The target was a HigB-family toxin from Hymenobacter, the toxin half of a type II toxin-antitoxin system; the sequence used may be one domain of the protein. The binder was a nanobody of 114 residues. Every structure, contact and effect on binding described here was computed by a structure prediction model, so the results are best read as reasonable guesses, not measurements. Residues are numbered sequentially along each chain, not by an antibody scheme.

Target sequence: MRVLSRKKVREYGEANAQAKEEVAIWFAKMELGEWHNLNEVKEDILSVDYIGNDRYVFNVKGNHYRVIVMLFFATQRIYIHDILTHAEYTKLSKKDILTSKP

Starting binder sequence: DVQLQESGGGLVQAGGSLRLSCAASGSKKRFVMMGWWRQAPGKEREFVARIILFEPPYLADSVKGRFTISIDSAENTLALQMNRLKPEDTAVYYCFALRSNEYWGQGTQVTVSS

Backbone model:
């Protein structure tokens, strides 16, 4: 699927050296993925969850990092909303995640 | 099922060169990452080089400037060009590939004589 934007992945990896390799691997998995629904994603990526309003959360490097995306199966597009640590993610309000734009 | 087959290992004098190849069979899909690890007698397996798709190659400090890693994406073939070989480069070299699963080759012996 087409991931927008790779710049967010690159910048996060440069600022967070411990995550750099794993977010690059995650990006490559998203670019290579040809999924038409959540069940197809889960067959390849067990750690994906739907959280409402076209938003999905991936675990990266075990449970250390979260990637929040908007994912549109019909257009084969993934928009990166946020890349966060587990601790940062648990502090977010669900309302803010569901209503804010990437 | 995916299978990795290494080739190009052998005996070479110090200062010489070898080119390792790793062919992937059993799938036409691209890999997220491919790379080389090596294991010398009595040592743990150590990282040599890897390529993550859409990223520049990354090599261990001990081989930077001497080794070059590349992928022929049309053939799903990974290569390791090893120049200015040293006796400490003597090891079994393993091909690695990542998609949904991790895949390892059987290994190829590289022996560098002084």
């Amino acid at each position: 699927m087409r991931v927008l934007s790779r710049k967010k992945v690159r910048e996060y990896g440069e600022a967070n050296a411990q995550a750099k390799e794993e977010v690059a691997i995650w990006f490559a998995k998203m670019e290579l993925g040809e999924w038409h629904n959540l069940n197809e994603v889960k067959e390849d990526i067990l750690s994906v969850d739907y959280i409402g309003n076209d938003r999905y959360v991936f675990n990266v490097k075990g449970n250390h990092y979260r990637v929040i995306v908007m994912l549109f199966f019909a257009t084969q597009r993934i928009y990166i909303h946020d890349i966060l640590t587990h601790a940062e993610y648990t502090k977010l309000s669900k309302k803010d995640i569901l209503t804010s734009k990437p | 099922d995916v299978q990795l087959q290494e080739s190009g290992g052998g005996l070479v004098q110090a200062g010489g060169s070898l080119r390792l190849s790793c062919a992937a069979s059993g799938s036409k899909k691209r890999f997220v990452m491919m790379g080389w690890w090596r294991q010398a007698p009595g040592k743990e397996r150590e990282f040599v080089a890897r390529i993550i798709l859409f990223e520049p190659p990354y090599l261990a400090d001990s081989v930077k400037g001497r080794f070059t890693i590349s992928i022929d994406s049309a053939e799903n073939t990974l290569a390791l060009q090893m120049n200015r070989l040293k006796p400490e480069d003597t090891a079994v070299y393993y091909c690695f590939a990542l998609r949904s699963n991790e895949y390892w080759g059987q290994g190829t012996q590289v022996t560098v004589s002084s």

The site on the target was a helical surface made of R6 and a stretch running from E21 to L32. It offered a greasy strip (A24, I25, F27, A28, L32) edged with charge: R6 and K29 positive, E21 and E31 negative. In the starting design, CDR1 and CDR2 of the binder covered it. Binder R30 lay against target L32, and V32 against I25, A28 and K29. Binder R50 formed a salt bridge with E21, I52 sat on A24 and I25, and L53 on L32. Binder F54 covered F27, A28 and E31 while its backbone hydrogen-bonded to R6, and E55 paired with R6 and touched A24. This was the first working design.

Introducing L53F into the binder's CDR2 decreased its predicted affinity for the target. L53 had rested on target L32, and F53 rested on the same residue. The contacts therefore did not explain the loss; the larger ring may simply have fitted less well. L53 was kept.

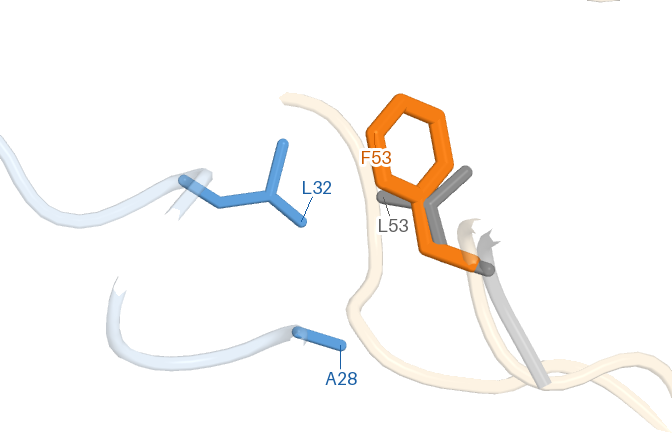
Close-up of L53F, with the old side chain in gray, the new one in orange and target residues A28 and L32 in blue. Dashes in these pictures mark polar contacts in a single prediction; the discussion ignores those that don't recur across predictions.

F31P on the binder: predicted binding far down vs. the working design. F31, in CDR1, had made only slight contact with target L32, and the model gave no trustworthy placement for P31. So small a contact could not account for so large a drop, though proline's rigidity may have disturbed the loop. F31 stayed.

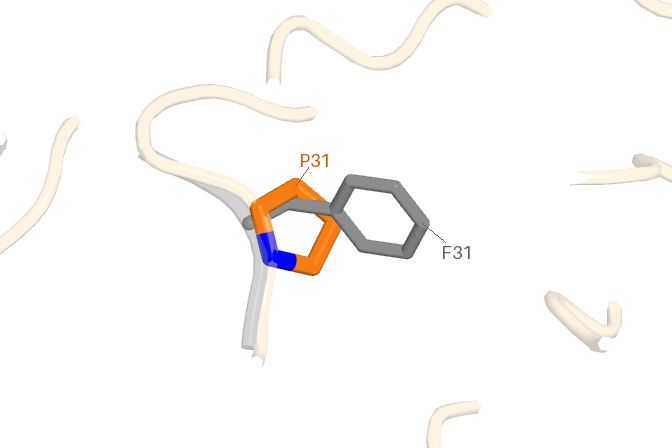
Close-up of F31P, with the variant laid onto the earlier design's pose and no target residue near enough to draw.

In this binder, R99P greatly reduced predicted binding. R99, in CDR3, had grazed target K29, and P99 did the same. Elsewhere, binder V32 lost its contact with I25. That modest change explained the size of the loss only in part, and the working design was unchanged.

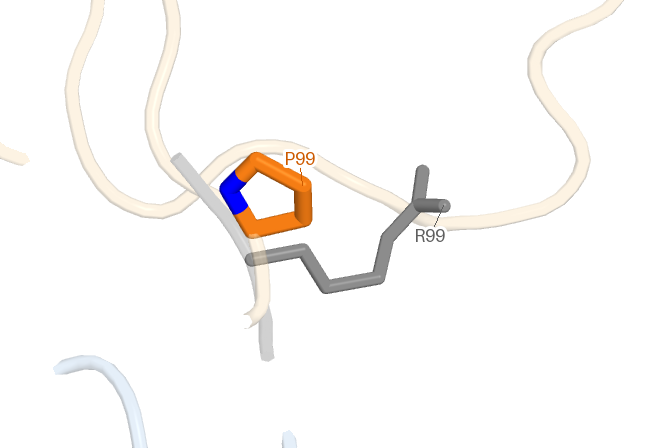
Close-up of R99P, where no target residue lies near enough to draw.

Introducing V32T into the binder's CDR1 strongly decreased its predicted affinity for the target. V32 had been in contact with target I25, A28 and K29, whereas T32 could not be placed with confidence. A likely reason is that threonine brought a polar hydroxyl to a largely greasy patch. V32 remained.

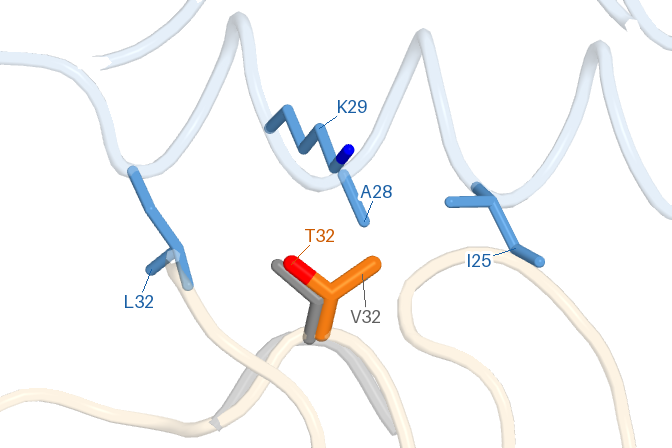
Close-up of V32T, with the variant laid onto the earlier design's pose beside target residues I25, A28, K29 and L32.

R50Y on the binder: predicted binding far down vs. the working design. In CDR2, R50 had formed a salt bridge with target E21. Tyrosine carries no positive charge to answer that glutamate, which probably contributed to the loss, although the model offered no reliable position for Y50. R50 was retained.

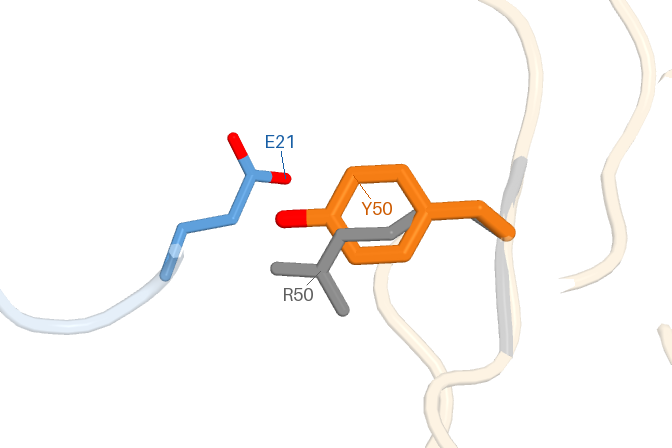
Close-up of R50Y, with the variant laid onto the earlier design's pose beside target residue E21.

In this binder, F31L greatly reduced predicted binding. The residue replaced was again the CDR1 phenylalanine that only brushed target L32, and L31 had no dependable pose. Both side chains are greasy, and the contacts gave no reason for so large an effect. The working design kept F31.

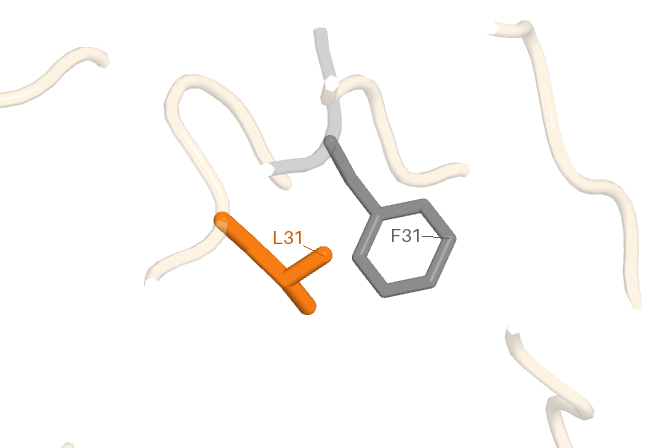
Close-up of F31L, where no target residue lies near enough to draw.

Introducing I52E into the binder's CDR2 strongly decreased its predicted affinity for the target. I52 had covered target A24 and I25, and E52 could not be confidently positioned. Glutamate would have put a negative charge against a greasy surface, a probable cause of the loss. I52 was kept.

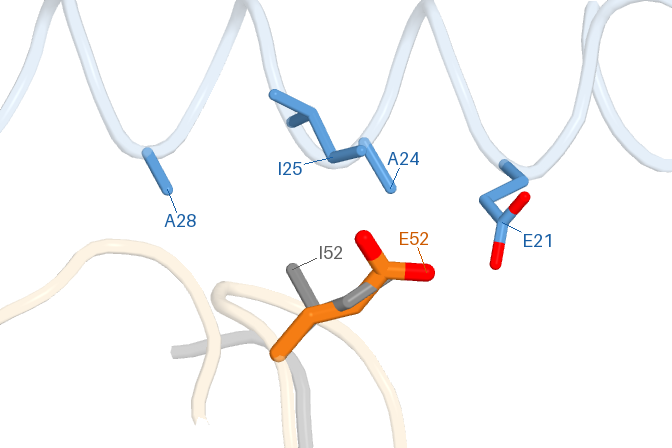
Close-up of I52E, with the variant laid onto the earlier design's pose beside target residues E21, A24, I25 and A28.

V32A on the binder: predicted binding up vs. the working design. A32 kept the contact with target A28 but gave up those with I25 and K29. In exchange, the side chain of binder R99 hydrogen-bonded to the backbone of L32 and lay against that residue. The smaller side chain may have left room for this shift. V32A was carried forward, and A32 became part of the working design.

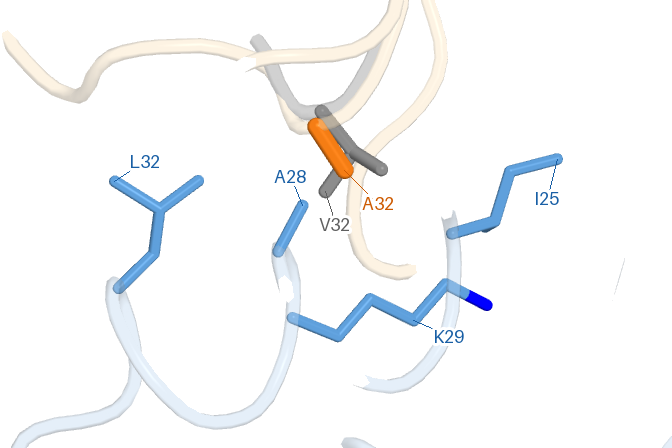
Close-up of V32A beside target residues I25, A28, K29 and L32.

In this binder, the CDR2 pair L53N/F54I greatly reduced predicted binding. N53 made only slight contact with target A28, E31 and L32. I54 touched R6, A24 and F27, but the backbone hydrogen bond to R6 was gone, as were the E55 salt bridge with R6 and both R99 contacts with L32. Swapping greasy L53 for polar asparagine and removing an aromatic ring may both have mattered; the pair did not show which weighed more. Neither mutation was kept.

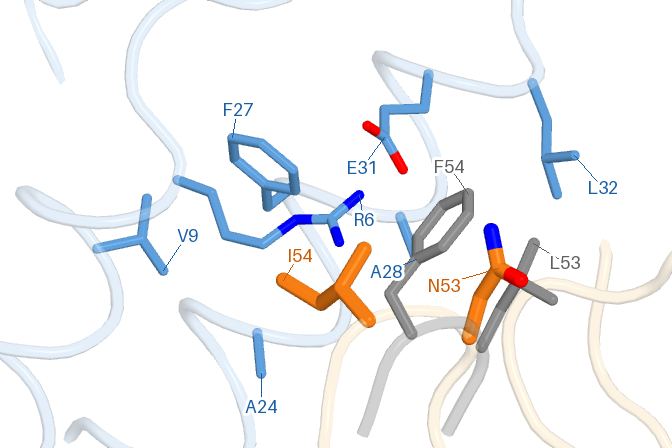
Close-up of L53N/F54I beside target residues R6, V9, A24, F27, A28, E31 and L32.

Introducing R30I/R50H into the binder strongly decreased its predicted affinity for the target. In CDR1, I30 still lay against target L32, as R30 had. In CDR2, H50 still touched E21 but no longer formed the salt bridge. Losing that charge pairing was the clearest change, although the two mutations came together and their shares could not be separated. Both arginines stayed.

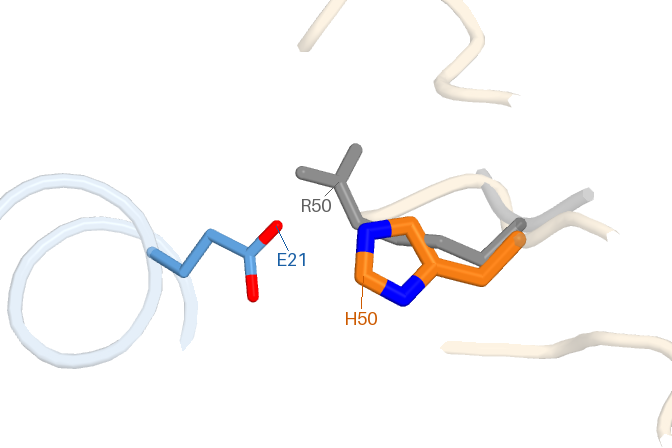
Close-up of the R50H part of R30I/R50H, beside target residue E21.

L98Y on the binder: predicted binding far down vs. the working design. In CDR3, L98 had been in contact with target I25 and K29; Y98 met A28 instead. The backbone hydrogen bond from F54 to R6 and the hydrogen bond between S100 and D44 both disappeared. The bulkier, more polar tyrosine may have displaced its surroundings. L98 was retained.

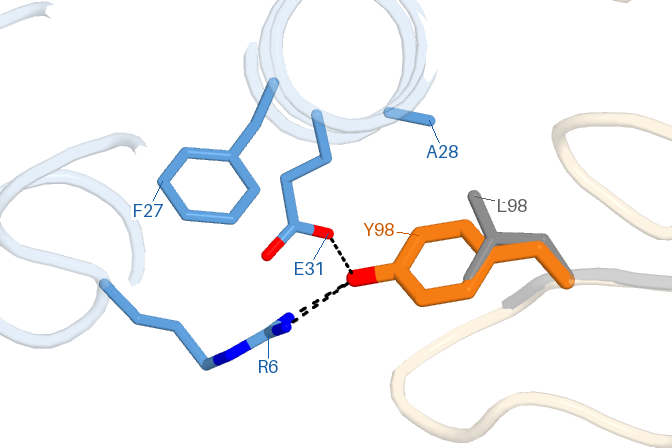
Close-up of L98Y, with the old binder laid onto the new pose beside target residues R6, F27, A28 and E31.

In this binder, L98Y/S100G greatly reduced predicted binding. Besides the L98 contacts with target I25 and K29, this CDR3 pair replaced S100, which had hydrogen-bonded to D44. Glycine has no side chain with which to make such a bond, but neither new residue was placed with confidence. L98Y alone had also done badly, so the effect of S100G remained unclear. The working design was unchanged.

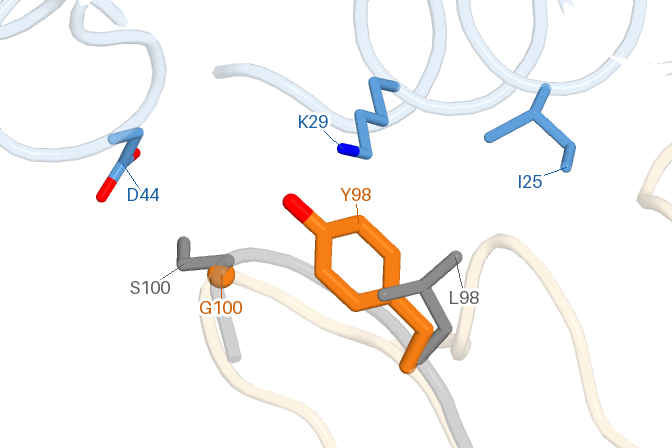
Close-up of L98Y/S100G, with the variant laid onto the earlier design's pose beside target residues I25, K29 and D44.

Introducing F54H into the binder's CDR2 decreased its predicted affinity for the target. H54 kept the backbone hydrogen bond to target R6 and gained a hydrogen bond to E31, but the contacts with F27 and A28 were lost. Binder L53 picked up A28, S100 touched D44 without its former hydrogen bond, and R99 lost both contacts with L32. The more polar ring was probably a poorer match for the greasy surface. F54 stayed.

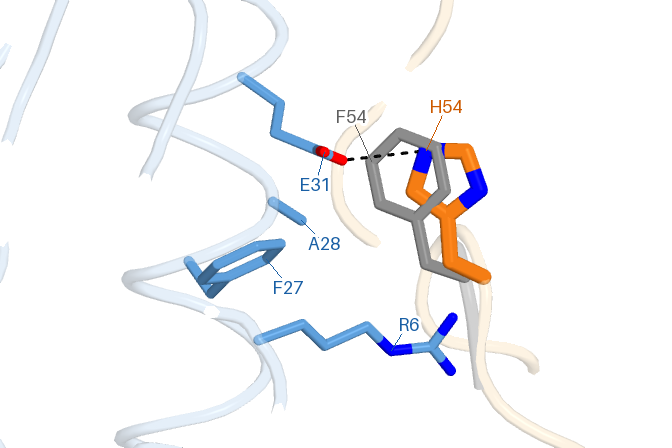
Close-up of F54H beside target residues R6, F27, A28 and E31.

A32M/I52W on the binder: predicted binding far down vs. the working design. A32 had rested on target A28, and I52 on E21, A24 and I25. Neither M32 nor W52 had a trustworthy pose. Both replacements are larger, so crowding is a plausible cause, but the pair did not reveal which one did the harm. Neither was carried forward.

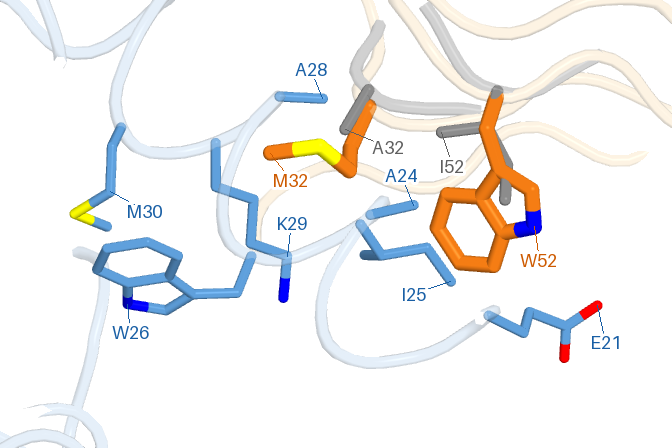
Close-up of A32M/I52W, with the variant laid onto the earlier design's pose beside target residues E21, A24, I25, W26, A28, K29 and M30.

In this binder, R50F greatly reduced predicted binding. R50 had both touched target E21 and formed a salt bridge with it. Phenylalanine is uncharged and could not replace that pairing, the likeliest reason for the drop, though F50 itself was not reliably placed. R50 remained.

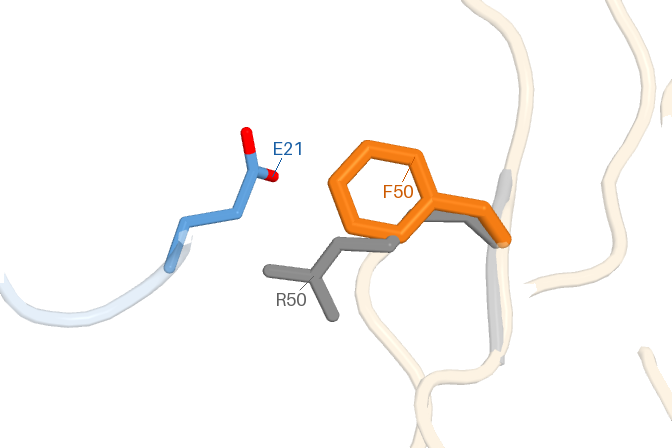
Close-up of R50F, with the variant laid onto the earlier design's pose beside target residue E21.

Introducing F31L/S100F into the binder increased its predicted affinity for the target. L31 made the same slight contact with target L32 as F31 had. In CDR3, F100 gave up the S100 hydrogen bond to D44 but settled against K29, L32, W35, D44 and I45. Binder M33 gained I25, while A32 moved away from A28. The broad new aromatic contact probably helped, but the pair did not isolate it. F31L alone had done badly, though in the earlier design with V32. Both mutations were carried forward.

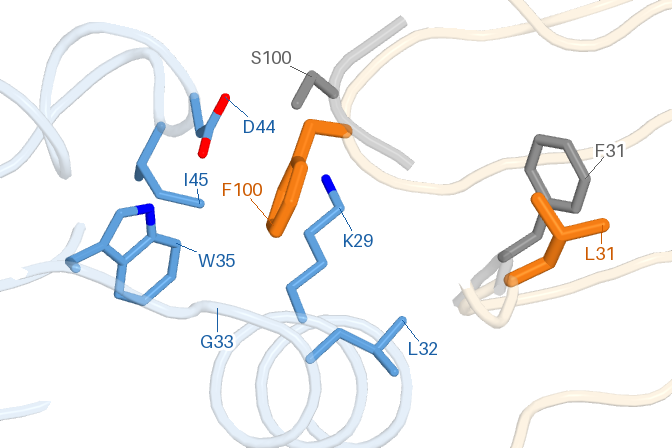
Close-up of F31L/S100F beside target residues K29, L32, G33, W35, D44 and I45.

E55P on the binder: predicted binding far down vs. the working design. In CDR2, P55 still touched target A24 but could not form the salt bridge that E55 had made with R6. Neighbors changed too: L53 left L32, and F54 gained R6 but lost A28 and its backbone hydrogen bond. Loss of the negative charge opposite R6 probably played a large part. E55 was kept.

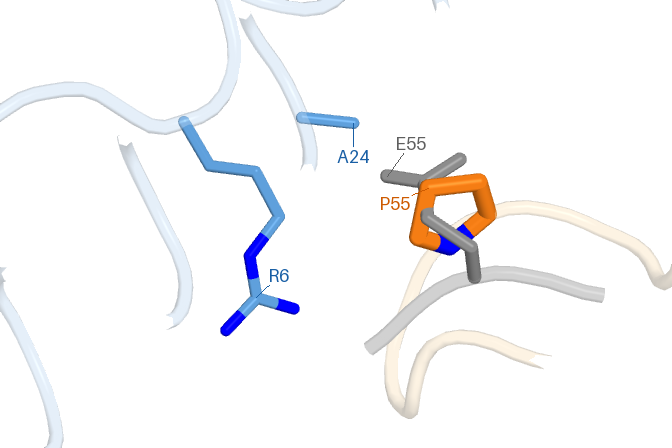
Close-up of E55P beside target residues R6 and A24.

In this binder, A32V did not appreciably alter predicted binding. V32 regained fuller contact with target I25, A28 and K29, where A32 had made only slight contact with A28, K29 and L32. At the same time, F100 lost L32. The gain and the loss may have roughly offset each other. The working design kept A32.

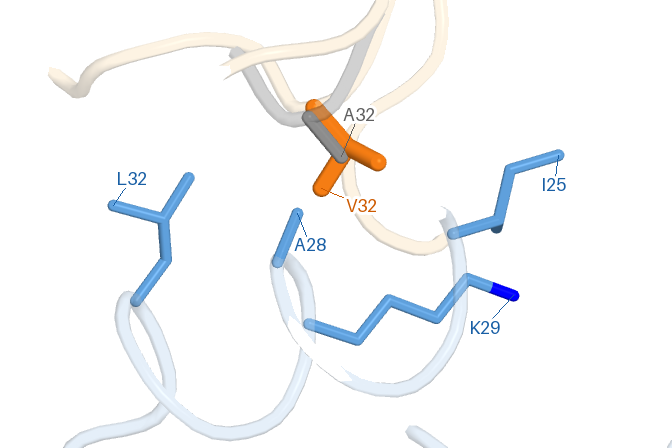
Close-up of A32V beside target residues I25, A28, K29 and L32.

The best design overall was therefore the starting nanobody with V32A, F31L and S100F, predicted to bind better than the start.

Sequence of the best design: DVQLQESGGGLVQAGGSLRLSCAASGSKKRLAMMGWWRQAPGKEREFVARIILFEPPYLADSVKGRFTISIDSAENTLALQMNRLKPEDTAVYYCFALRFNEYWGQGTQVTVSS

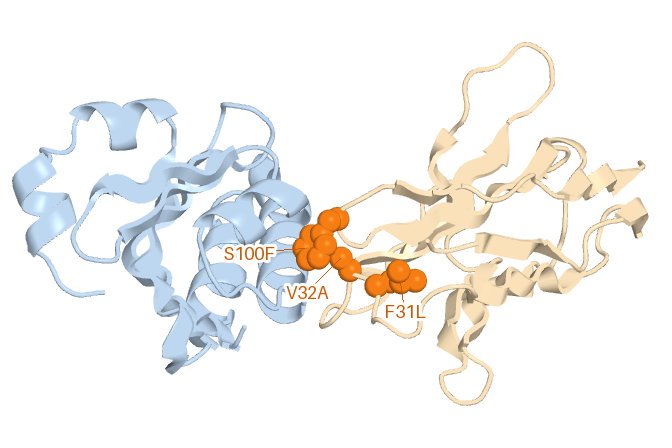
The whole complex of the best design, with the target in pale blue, the binder in pale orange and the side chains that differ from the start as orange spheres.

The predictions favor a binder that matches both the charges and the greasy strip of this target. Position 50 calls for arginine opposite E21: tyrosine and phenylalanine were each predicted to be far worse, as was histidine alongside R30I. Position 55 favors glutamate opposite R6, and proline there was costly. Position 52 suits isoleucine against A24 and I25, with a negative charge to be avoided and tryptophan doubtful, since it came only with A32M. At 54, phenylalanine outperformed histidine, and isoleucine did poorly alongside L53N. Leucine was preferred to phenylalanine at 53.

Position 32 favors a small or medium greasy residue. Alanine beat valine in the starting design but merely matched it once L31 and F100 were present; threonine was poor, and methionine failed only in company with I52W. In CDR3, leucine at 98 was preferred to tyrosine, and arginine at 99 to proline. A large aromatic at 100 looks promising against K29, L32, W35, D44 and I45, although it was modelled only together with F31L. Position 31 depends on its surroundings: leucine was harmful alone in the starting design yet acceptable beside A32 and F100, while proline is best avoided.